The target is alkyl hydroperoxide reductase from Pseudomonadota; the sequence shown may be one domain of it. The binder is a minibinder of 75 residues.

Target sequence: MPLKTRTTLPNLDLPLVGGGRFDLSAQKPEAFTMIVVYRGLHCPICKGYLADLNRKIGDFAEAGVTAVAATSDGVERAEKAKQDWNLDKLPIAYDMPVTLGREWGLSVSKAIIDSEPDLFLEPGLFLIDPVGKLYAASTQTMPFARPSFAEVLQAVRYVVKNGYPARGEA

Starting design, the first template: RSLRDALKEALDAFVERYFAEHGGGTYRSAVDAIEAFEHSKEMYNAIDASLDTEEAGRVGPIFLSLSSEVLRRYQ

Predicted complex (target, then binder):
């Protein structure tokens, strides 16, 4: 079920590749926390997509956005993705439960080939305001068509500058 | 060279090998080969040279465009 904007999301508190934890309730972004859920190590298209976000991390930070990627992959697969995909700037939170993903409105897929995990989360992008309320969400049931980070960045700059309200609240 | 060139080279080579191993020359066999490529280490590896470029965010659209080109050959 899609979440309504202007509502408080269920908390997300996950371990980070390299140590420490990402706790959504503790984030104090200037404008938004951006959580980008990706399918996992098995997804080559996710590799290119997250590499693009990694390159843009500084631009998002300048726009007031703290970005993190999240996955239902375990530690070994998440570490390998961060290393092999050269994601030196992008924090990766791992062990996201598929049940929490369903609460966030994400879709869950079963493996169709041996290289896929038994269950994994399909993509989502969430903008969350400094008080923990959902500002915007985009979810997909495919790896191919996802929001462009260049376009998301342009939109963030506009909505922050102009105070554009969260839509989709009803 | 561009991400599109790298992916095209990898896909074309993969499809040729796939057809040699599984049978080819039909639209359905091309669909099967492309789906196998999407899950392959060859696709995974073809992206490496472009990870530090703006093109990295365009893997999805480029894959779909190239897939359409392959499928057109077998209609």
């Amino acid at each position: 079920m899609p979440l309504k904007t202007r509502t408080t999301l269920p908390n997300l508190d996950l371990p980070l590749v390299g140590g420490g934890r990402f706790d959504l309730s503790a984030q104090k972004p200037e404008a938004f926390t951006m959580i980008v859920v990706y399918r996992g190590l098995h997804c080559p298209i996710c590799k290119g997509y997250l590499a693009d976000l990694n390159r843009k991390i500084g631009d998002f930070a300048e726009a007031g956005v703290t970005a993190v990627a999240a996955t239902s992959d375990g530690v070994e697969r998440a570490e390998k993705a961060k290393q092999d995909w050269n994601l030196d700037k992008l924090p990766i939170a791992y062990d996201m439960p598929v049940t929490l993903g369903r609460e966030w409105g994400l879709s869950v897929s079963k493996a169709i080939i041996d290289s896929e995990p038994d269950l994994f989360l399909e993509p989502g992008l969430f903008l969350i305001d400094p008080v923990g309320k959902l500002y915007a969400a985009s979810t997909q049931t495919m790896p191919f068509a996802r929001p462009s980070f260049a376009e998301v960045l342009q939109a963030v700059r506009y909505v922050v500058k102009n105070g554009y309200p969260a839509r989709g609240e009803a | 060279r561009s991400l599109r060139d790298a992916l095209k080279e990898a896909l074309d080579a993969f499809v040729e090998r796939y057809f040699a191993e599984h049978g080819g020359g039909t639209y359905r066999s091309a669909v099967d080969a492309i789906e196998a490529f999407e899950h392959s280490k060859e696709m995974y590896n073809a992206i490496d040279a472009s990870l530090d470029t703006e093109e990295a965010g365009r893997v999805g659209p480029i894959f779909l465009s190239l897939s359409s080109e392959v499928l057109r050959r077998y209609q």

Every structure and every binding effect described here is computed, and none has been measured in a laboratory.

## Variant 1: S40V

S40 sits in the binder's loop just before helix 3. The swap trades a small polar side chain for a greasy, branched one. What happens to the complex?

Result: S40V is predicted to destabilize the complex severely, so the starting design remains the template. In the template, S40 has no steady contact with the target. With V40, the model finds no placement of the binder it can trust, so there are no new contacts to read. The old contacts don't explain the size of the drop; they show only that a residue can matter without touching the target.

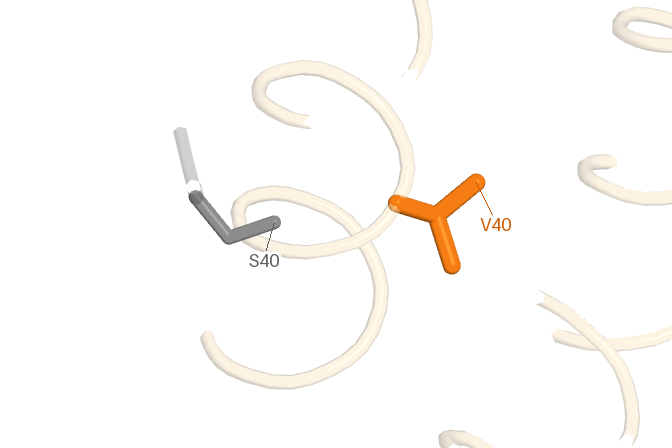
S40V laid onto the earlier design's pose, with the old side chain in gray and the new one in orange; none of the target's residues, which would be blue, is close enough to be drawn. These views use one predicted model apiece and draw its polar contacts as dashes; the description keeps to bonds found in a majority of the models.

## Variant 2: P61Y

P61 lies on the binder's helix 4. The swap replaces a compact proline with a large aromatic side chain that also carries a hydroxyl. Does the extra size find a use?

Result: P61Y performs about the same as the template in silico, and the template is kept. P61 only grazes the target's F144, and Y61 makes no steady contact at all. Elsewhere, the binder's E38 stops packing on F144. A larger side chain evidently doesn't guarantee a larger interface, and these small losses come with no clear change in the prediction.

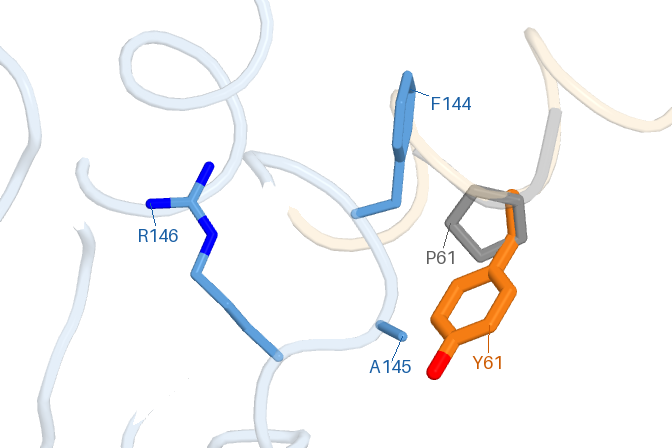
P61Y, with the target's F144, A145 and R146 drawn.

## Variant 3: L7M

L7 is on the binder's helix 1. Methionine is also hydrophobic but more flexible. Would you expect this swap to register?

Result: The modelled interface neither improves nor deteriorates noticeably, and the template stays the same. Neither L7 nor M7 has a steady target contact. The binder's A56 gains packing on the target's A51, but the overall prediction hardly moves. A likely reason is that one hydrophobic side chain is replacing another away from the interface.

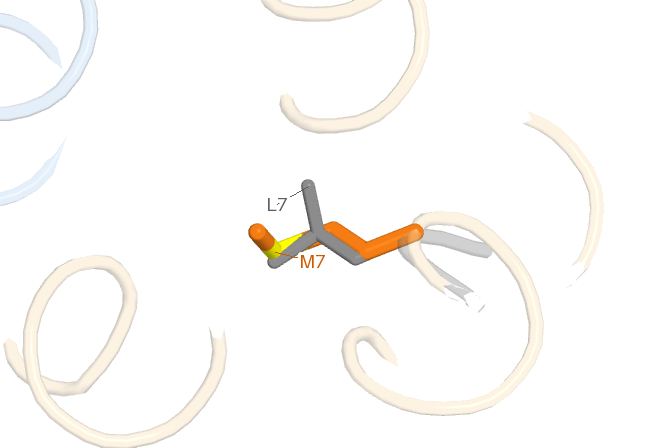
L7M, with no target residue close enough to be drawn.

## Variant 4: V59F

V59 is on the binder's helix 4. The swap keeps the side chain hydrophobic but makes it much bulkier and aromatic. Is more greasy surface better here?

Result: V59F far underperforms the template in silico and is not carried forward. V59 packs on the target's I45. With F59, the model offers no pose it is confident in, so the fate of that contact is unknown. One plausible inference is that the space beside I45 suits valine and is too tight for a phenylalanine ring.

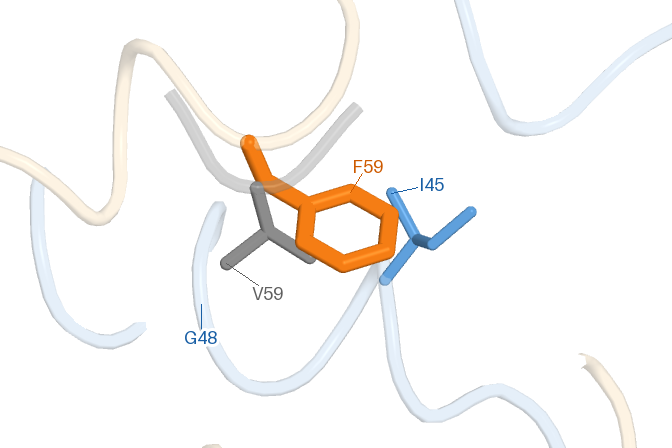
V59F laid onto the earlier design's pose, with the target's I45 and G48 drawn.

## Variant 5: E38F

E38 is on the binder's helix 2. This swap removes a negative charge and puts in a large aromatic ring. Which does this part of the target prefer?

Result: The modelled interface improves greatly, and E38F becomes the template. E38 packs only on the target's F144, whereas F38 packs on P44, I45, P143 and F144. Those four target residues are all hydrophobic, so an uncharged ring probably suits them better than a carboxylate. Other contacts shift too: the binder's I47 gains packing on the target's K47, while the binder's M43 loses its packing on I45.

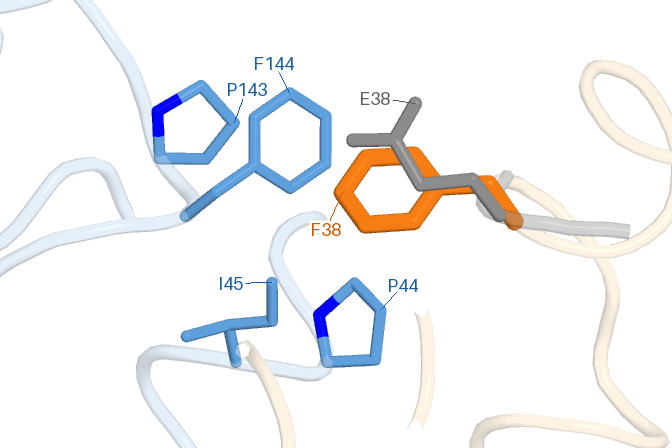
E38F, with the target's P44, I45, P143 and F144 drawn.

## Variant 6: M43Y

M43 is on the binder's helix 3. Tyrosine is bulkier and more rigid than methionine, and brings a hydroxyl. Can this position take an aromatic side chain as well?

Result: M43Y is predicted to destabilize the complex strongly, so the template with F38 stands. In that template, M43 packs on the target's P44. Once Y43 is in place, the model no longer settles on a reliable pose. The ring may be too bulky for this spot, though without a trusted structure that remains a guess.

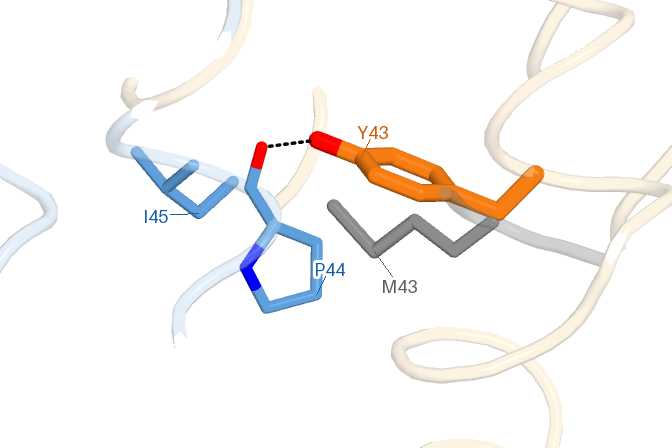
M43Y, with the target's P44 and I45 drawn.

## Variant 7: K41P

K41 stands at the start of the binder's helix 3. The swap removes a positive charge and a long, flexible chain, and introduces a rigid proline. Does the complex notice?

Result: K41P outperforms the template in silico and becomes the new template, now carrying F38 and P41. Neither K41 nor P41 has a steady contact with the target, so the contacts don't explain the gain. The lost charge and the added rigidity arrive together, and this variant cannot separate them.

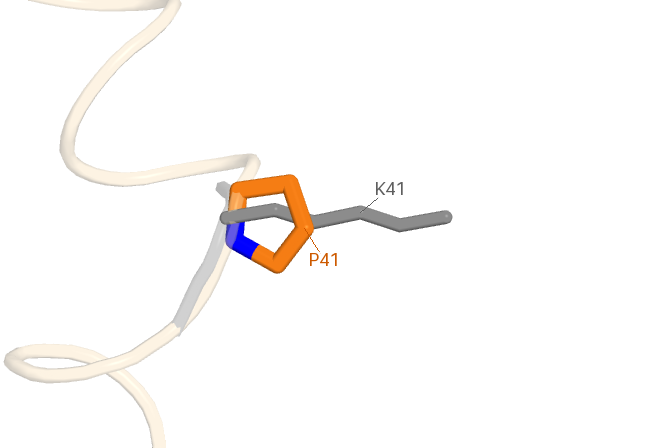
K41P, with no target residue close enough to be drawn.

## Variant 8: T53V

T53 is in the binder's loop before helix 4. Valine is close to threonine in size and shape but has no hydroxyl. How much can one polar group matter?

Result: The modelled interface deteriorates sharply, and the template is unchanged. Yet the one listed contact survives: the backbone of residue 53 hydrogen-bonds to the target's R55 both before and after the swap. The contacts therefore leave the drop unexplained. Losing the hydroxyl is the obvious chemical difference, but what it does in the template is not visible here.

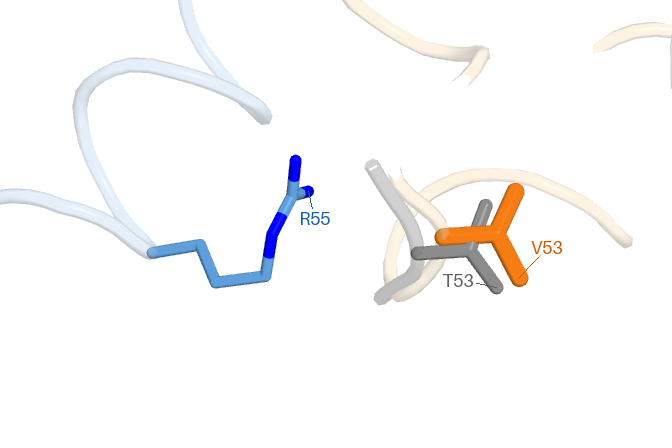
T53V, with the target's R55 drawn.

## Variant 9: M43G

This swap returns to position 43 on the binder's helix 3, and strips the side chain away altogether. Is an empty space acceptable there?

Result: M43G far underperforms the template in silico and is dropped. M43 packs on the target's P44; G43 has no steady contact. Nearby, the binder's Y44 loses its packing on the target's C43, and the binder's I47 loses its packing on P44. The binder's E54 gains packing on the target's R55, without rescuing the prediction. The likely reason is simple: glycine has no side chain with which to cover P44.

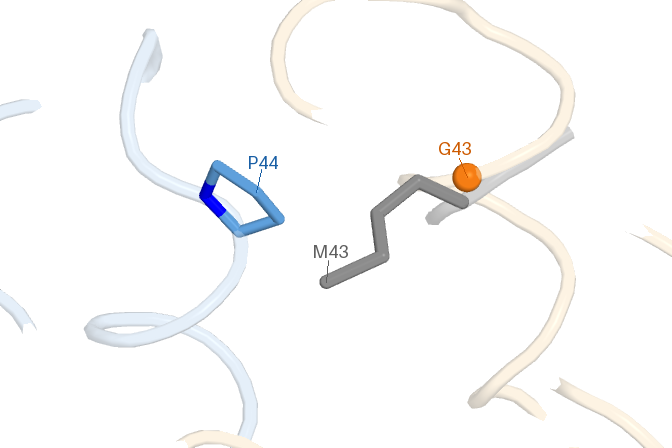
M43G, with the target's P44 drawn.

## Variant 10: G25N

G25 is in a binder loop. Asparagine adds a polar side chain where there was none. Does it help, hurt or pass unnoticed?

Result: G25N is predicted to leave the stability of the complex about where it was, and the template is kept. Neither residue makes a steady contact with the target, which fits the flat outcome.

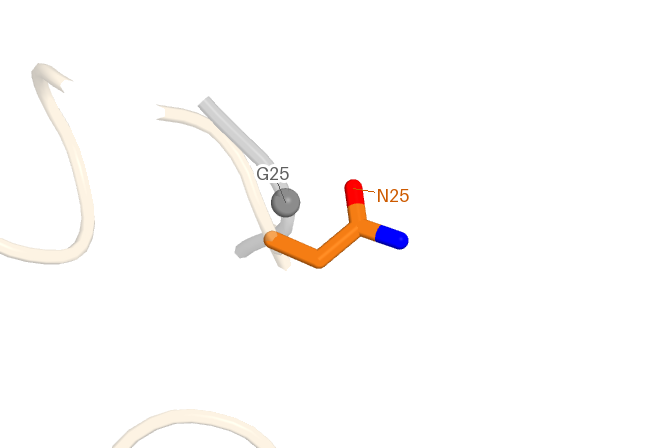
G25N, with no target residue close enough to be drawn.

## Variant 11: T53D

Position 53, in the loop before the binder's helix 4, now receives a negatively charged side chain. Does a charge do better here than threonine's hydroxyl?

Result: The modelled interface deteriorates, and the template is retained. T53 has a backbone hydrogen bond to the target's R55, while D53 merely grazes that arginine. Opposite charges might be expected to attract, but no salt bridge appears. The lost hydrogen bond may contribute, yet it can't be the whole story at this position, because T53V keeps that bond and still falls far behind.

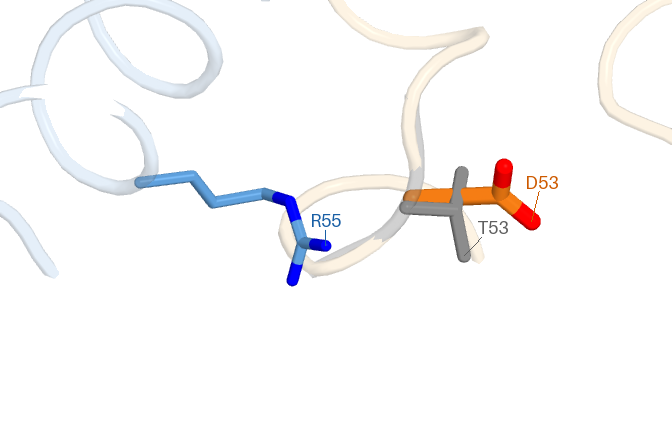
T53D, with the target's R55 drawn.

## Variant 12: A56V

A56 is on the binder's helix 4. Valine is slightly larger and branched. Does a little more bulk improve the fit?

Result: A56V underperforms the template in silico, so A56 stays. A56 packs on the target's G48 and D52; V56 keeps both and adds A51. The binder's own D52 also gains a backbone hydrogen bond to the target's R55, while the binder's L51 loses its packing on A51. Local contacts grow, but the prediction worsens. Perhaps the added bulk disturbs the close fit around this small residue.

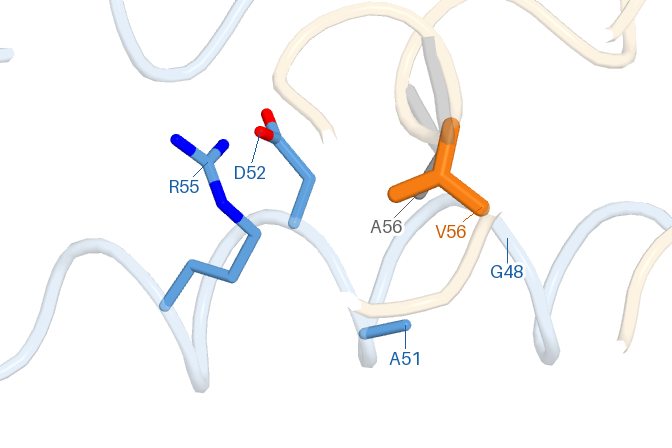
A56V, with the target's G48, A51, D52 and R55 drawn.

## Variant 13: E54Y

E54 is on the binder's helix 4. The swap gives up a negative charge for a large aromatic ring. Which suits the neighboring target surface?

Result: E54Y is predicted to destabilize the complex markedly, and the template holds. E54 and Y54 alike only brush against the target's D52 and R55, so the contact list barely changes. One possible reason is the lost negative charge, which could favor the positively charged R55, although it would also sit uneasily near D52.

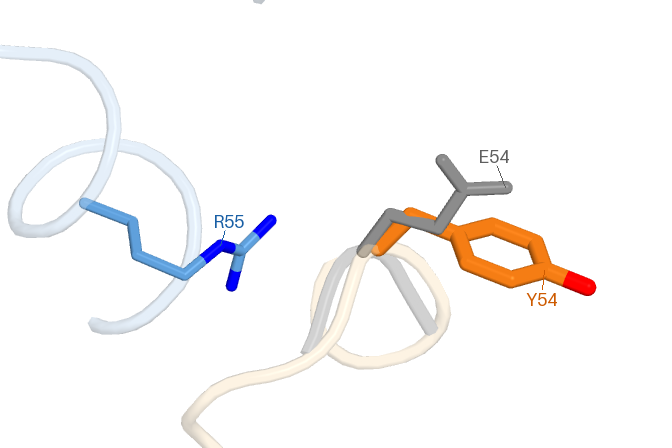
E54Y, with the target's R55 drawn.

## Variant 14: F38D

Position 38 on the binder's helix 2 now holds phenylalanine. This swap replaces the ring with a short, negatively charged side chain. Can the rest of the interface compensate?

Result: The modelled interface deteriorates, and F38 is kept. F38 packs on the target's P44, I45 and F144; D38 just skims all three. There are gains elsewhere: the binder's H39 hydrogen-bonds to the target's E116, M43 packs on I45, and Y44 packs on W85. They don't make up the difference. A small charged group is probably a poor partner for this hydrophobic patch.

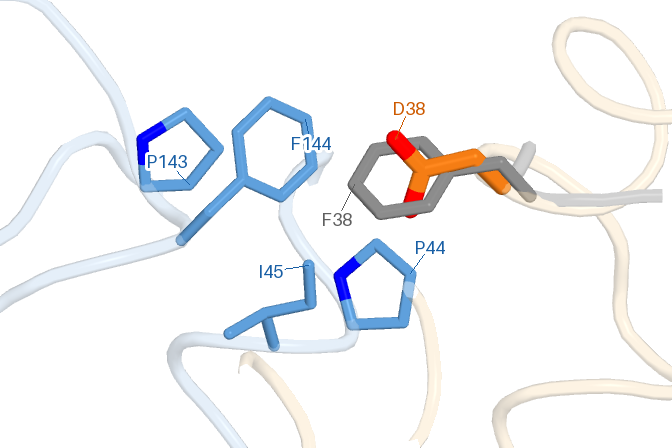
F38D, with the target's P44, I45, P143 and F144 drawn.

## Variant 15: A56L

Position 56 on the binder's helix 4 is tried again, this time with leucine, which is larger than valine. What does the additional reach do?

Result: A56L underperforms the template in silico and is not adopted. L56 keeps the packing on the target's G48 but loses D52. The binder's T53 gains both a hydrogen bond to the target's R55 and packing on it. Against that, Y44 loses its backbone hydrogen bond to the target's K47, and L51 loses its packing on K47 and A51. As with valine, extra size may be what upsets the neighboring contacts.

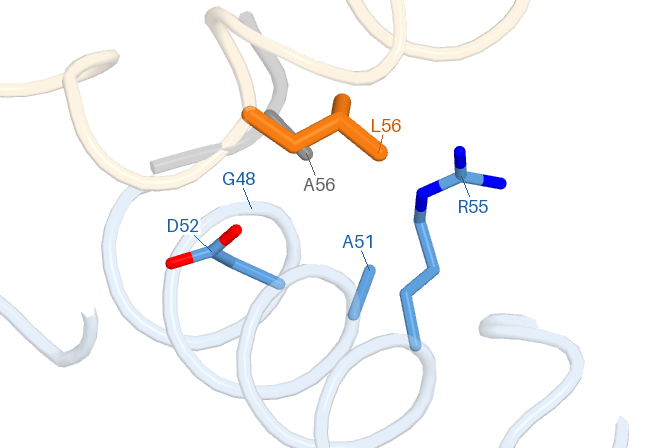
A56L, with the target's G48, A51, D52 and R55 drawn.

## Variant 16: F38V

Valine at position 38 on the binder's helix 2 keeps the hydrophobic character of phenylalanine but gives up the ring and much of the size. Is greasiness enough?

Result: F38V is predicted to destabilize the complex severely, leaving the template as it was. The packing of F38 on the target's P44, I45 and F144 shrinks to a faint touch on P44. Valine is probably too small to span this patch, so hydrophobicity alone does not replace the broad ring.

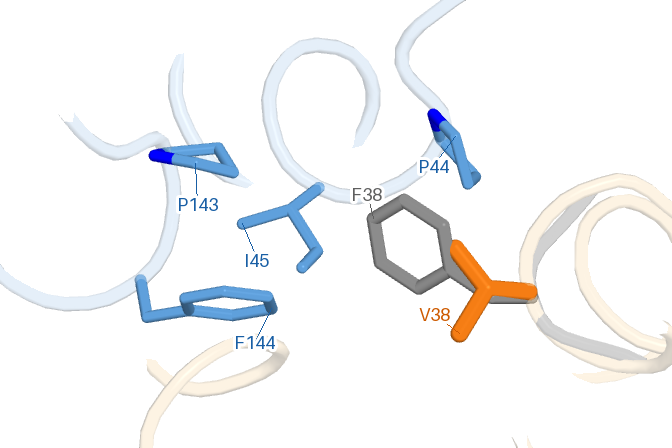
F38V, with the target's P44, I45, P143 and F144 drawn.

## Variant 17: M43V

Position 43 on the binder's helix 3 receives a shorter, branched hydrophobic side chain. Can valine stand in for methionine?

Result: The modelled interface deteriorates, and M43 remains in the template. Both side chains pack on the target's P44, so the listed contact doesn't account for the loss. Valine's smaller size may make for a poorer fit, but the contacts can't confirm it.

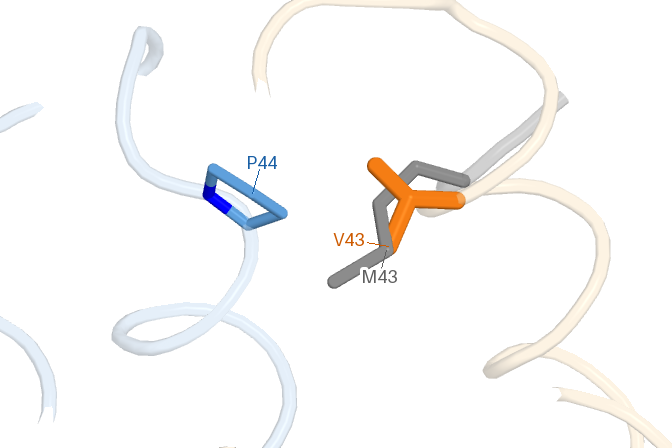
M43V, with the target's P44 drawn.

## Variant 18: Y44F

Y44 is on the binder's helix 3. The swap removes only the hydroxyl and leaves the aromatic ring. Is that hydroxyl an asset?

Result: Y44F outperforms the template in silico and is carried forward. The side chain of Y44 hydrogen-bonds to the backbone of the target's L41, H42 and C43, and packs on C43, P44 and K47. F44 gives up those side-chain hydrogen bonds and the packing on K47, but packs on H42, C43 and P44. The backbone hydrogen bond to K47 persists. It may be that the ring does the useful work, while the hydroxyl costs more to bury than its bonds return.

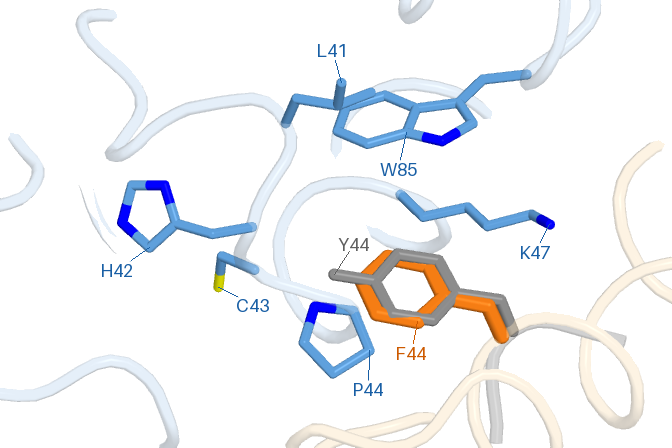
Y44F, with the target's L41, H42, C43, P44, K47 and W85 drawn.

## The best design

The best predicted design combines E38F, K41P and Y44F. It far outperforms the starting design in silico, and its modelled interface is a confident one.

Final design: RSLRDALKEALDAFVERYFAEHGGGTYRSAVDAIEAFFHSPEMFNAIDASLDTEEAGRVGPIFLSLSSEVLRRYQ

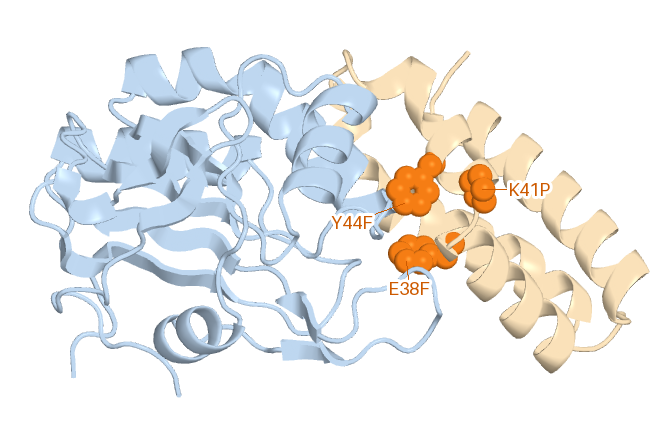
The whole final complex, with the target in pale blue, the binder in pale orange, and the side chains that differ from the start as orange spheres.

## What this target wants from a binder

The predictions favor a binder that covers the target's hydrophobic patch of P44, I45, P143 and F144. Position 38 is central to this: phenylalanine is preferred there, while glutamate, aspartate and valine all fare worse. Both size and lack of charge seem to count. Position 43 favors methionine, with tyrosine, glycine and valine each predicted to be worse. At position 44, phenylalanine is favored over tyrosine, even though tyrosine makes more hydrogen bonds.

Helix 4 calls for restraint. Alanine at position 56, beside the target's G48, is favored over valine and leucine, and valine at position 59, against I45, over phenylalanine. Extra bulk is best avoided at both. Glutamate at position 54 is favored over tyrosine, possibly for its charge, and threonine at position 53 over valine and aspartate, for reasons the contacts don't settle.

Other binder residues complete the final interface without having been varied: I47 and L51 supply hydrophobic packing, D48 forms a salt bridge with the target's K47, and F63 and L64 pack on F144. Keeping them is sensible, but their individual importance is untested.

Finally, distance from the target is no guarantee of neutrality. Changes at positions 7 and 25 make little difference, yet S40V is strongly disfavored and K41P is favored, all without steady target contacts. The predictions therefore favor checking the whole modelled complex after each swap, and not judging a change by its contact count alone.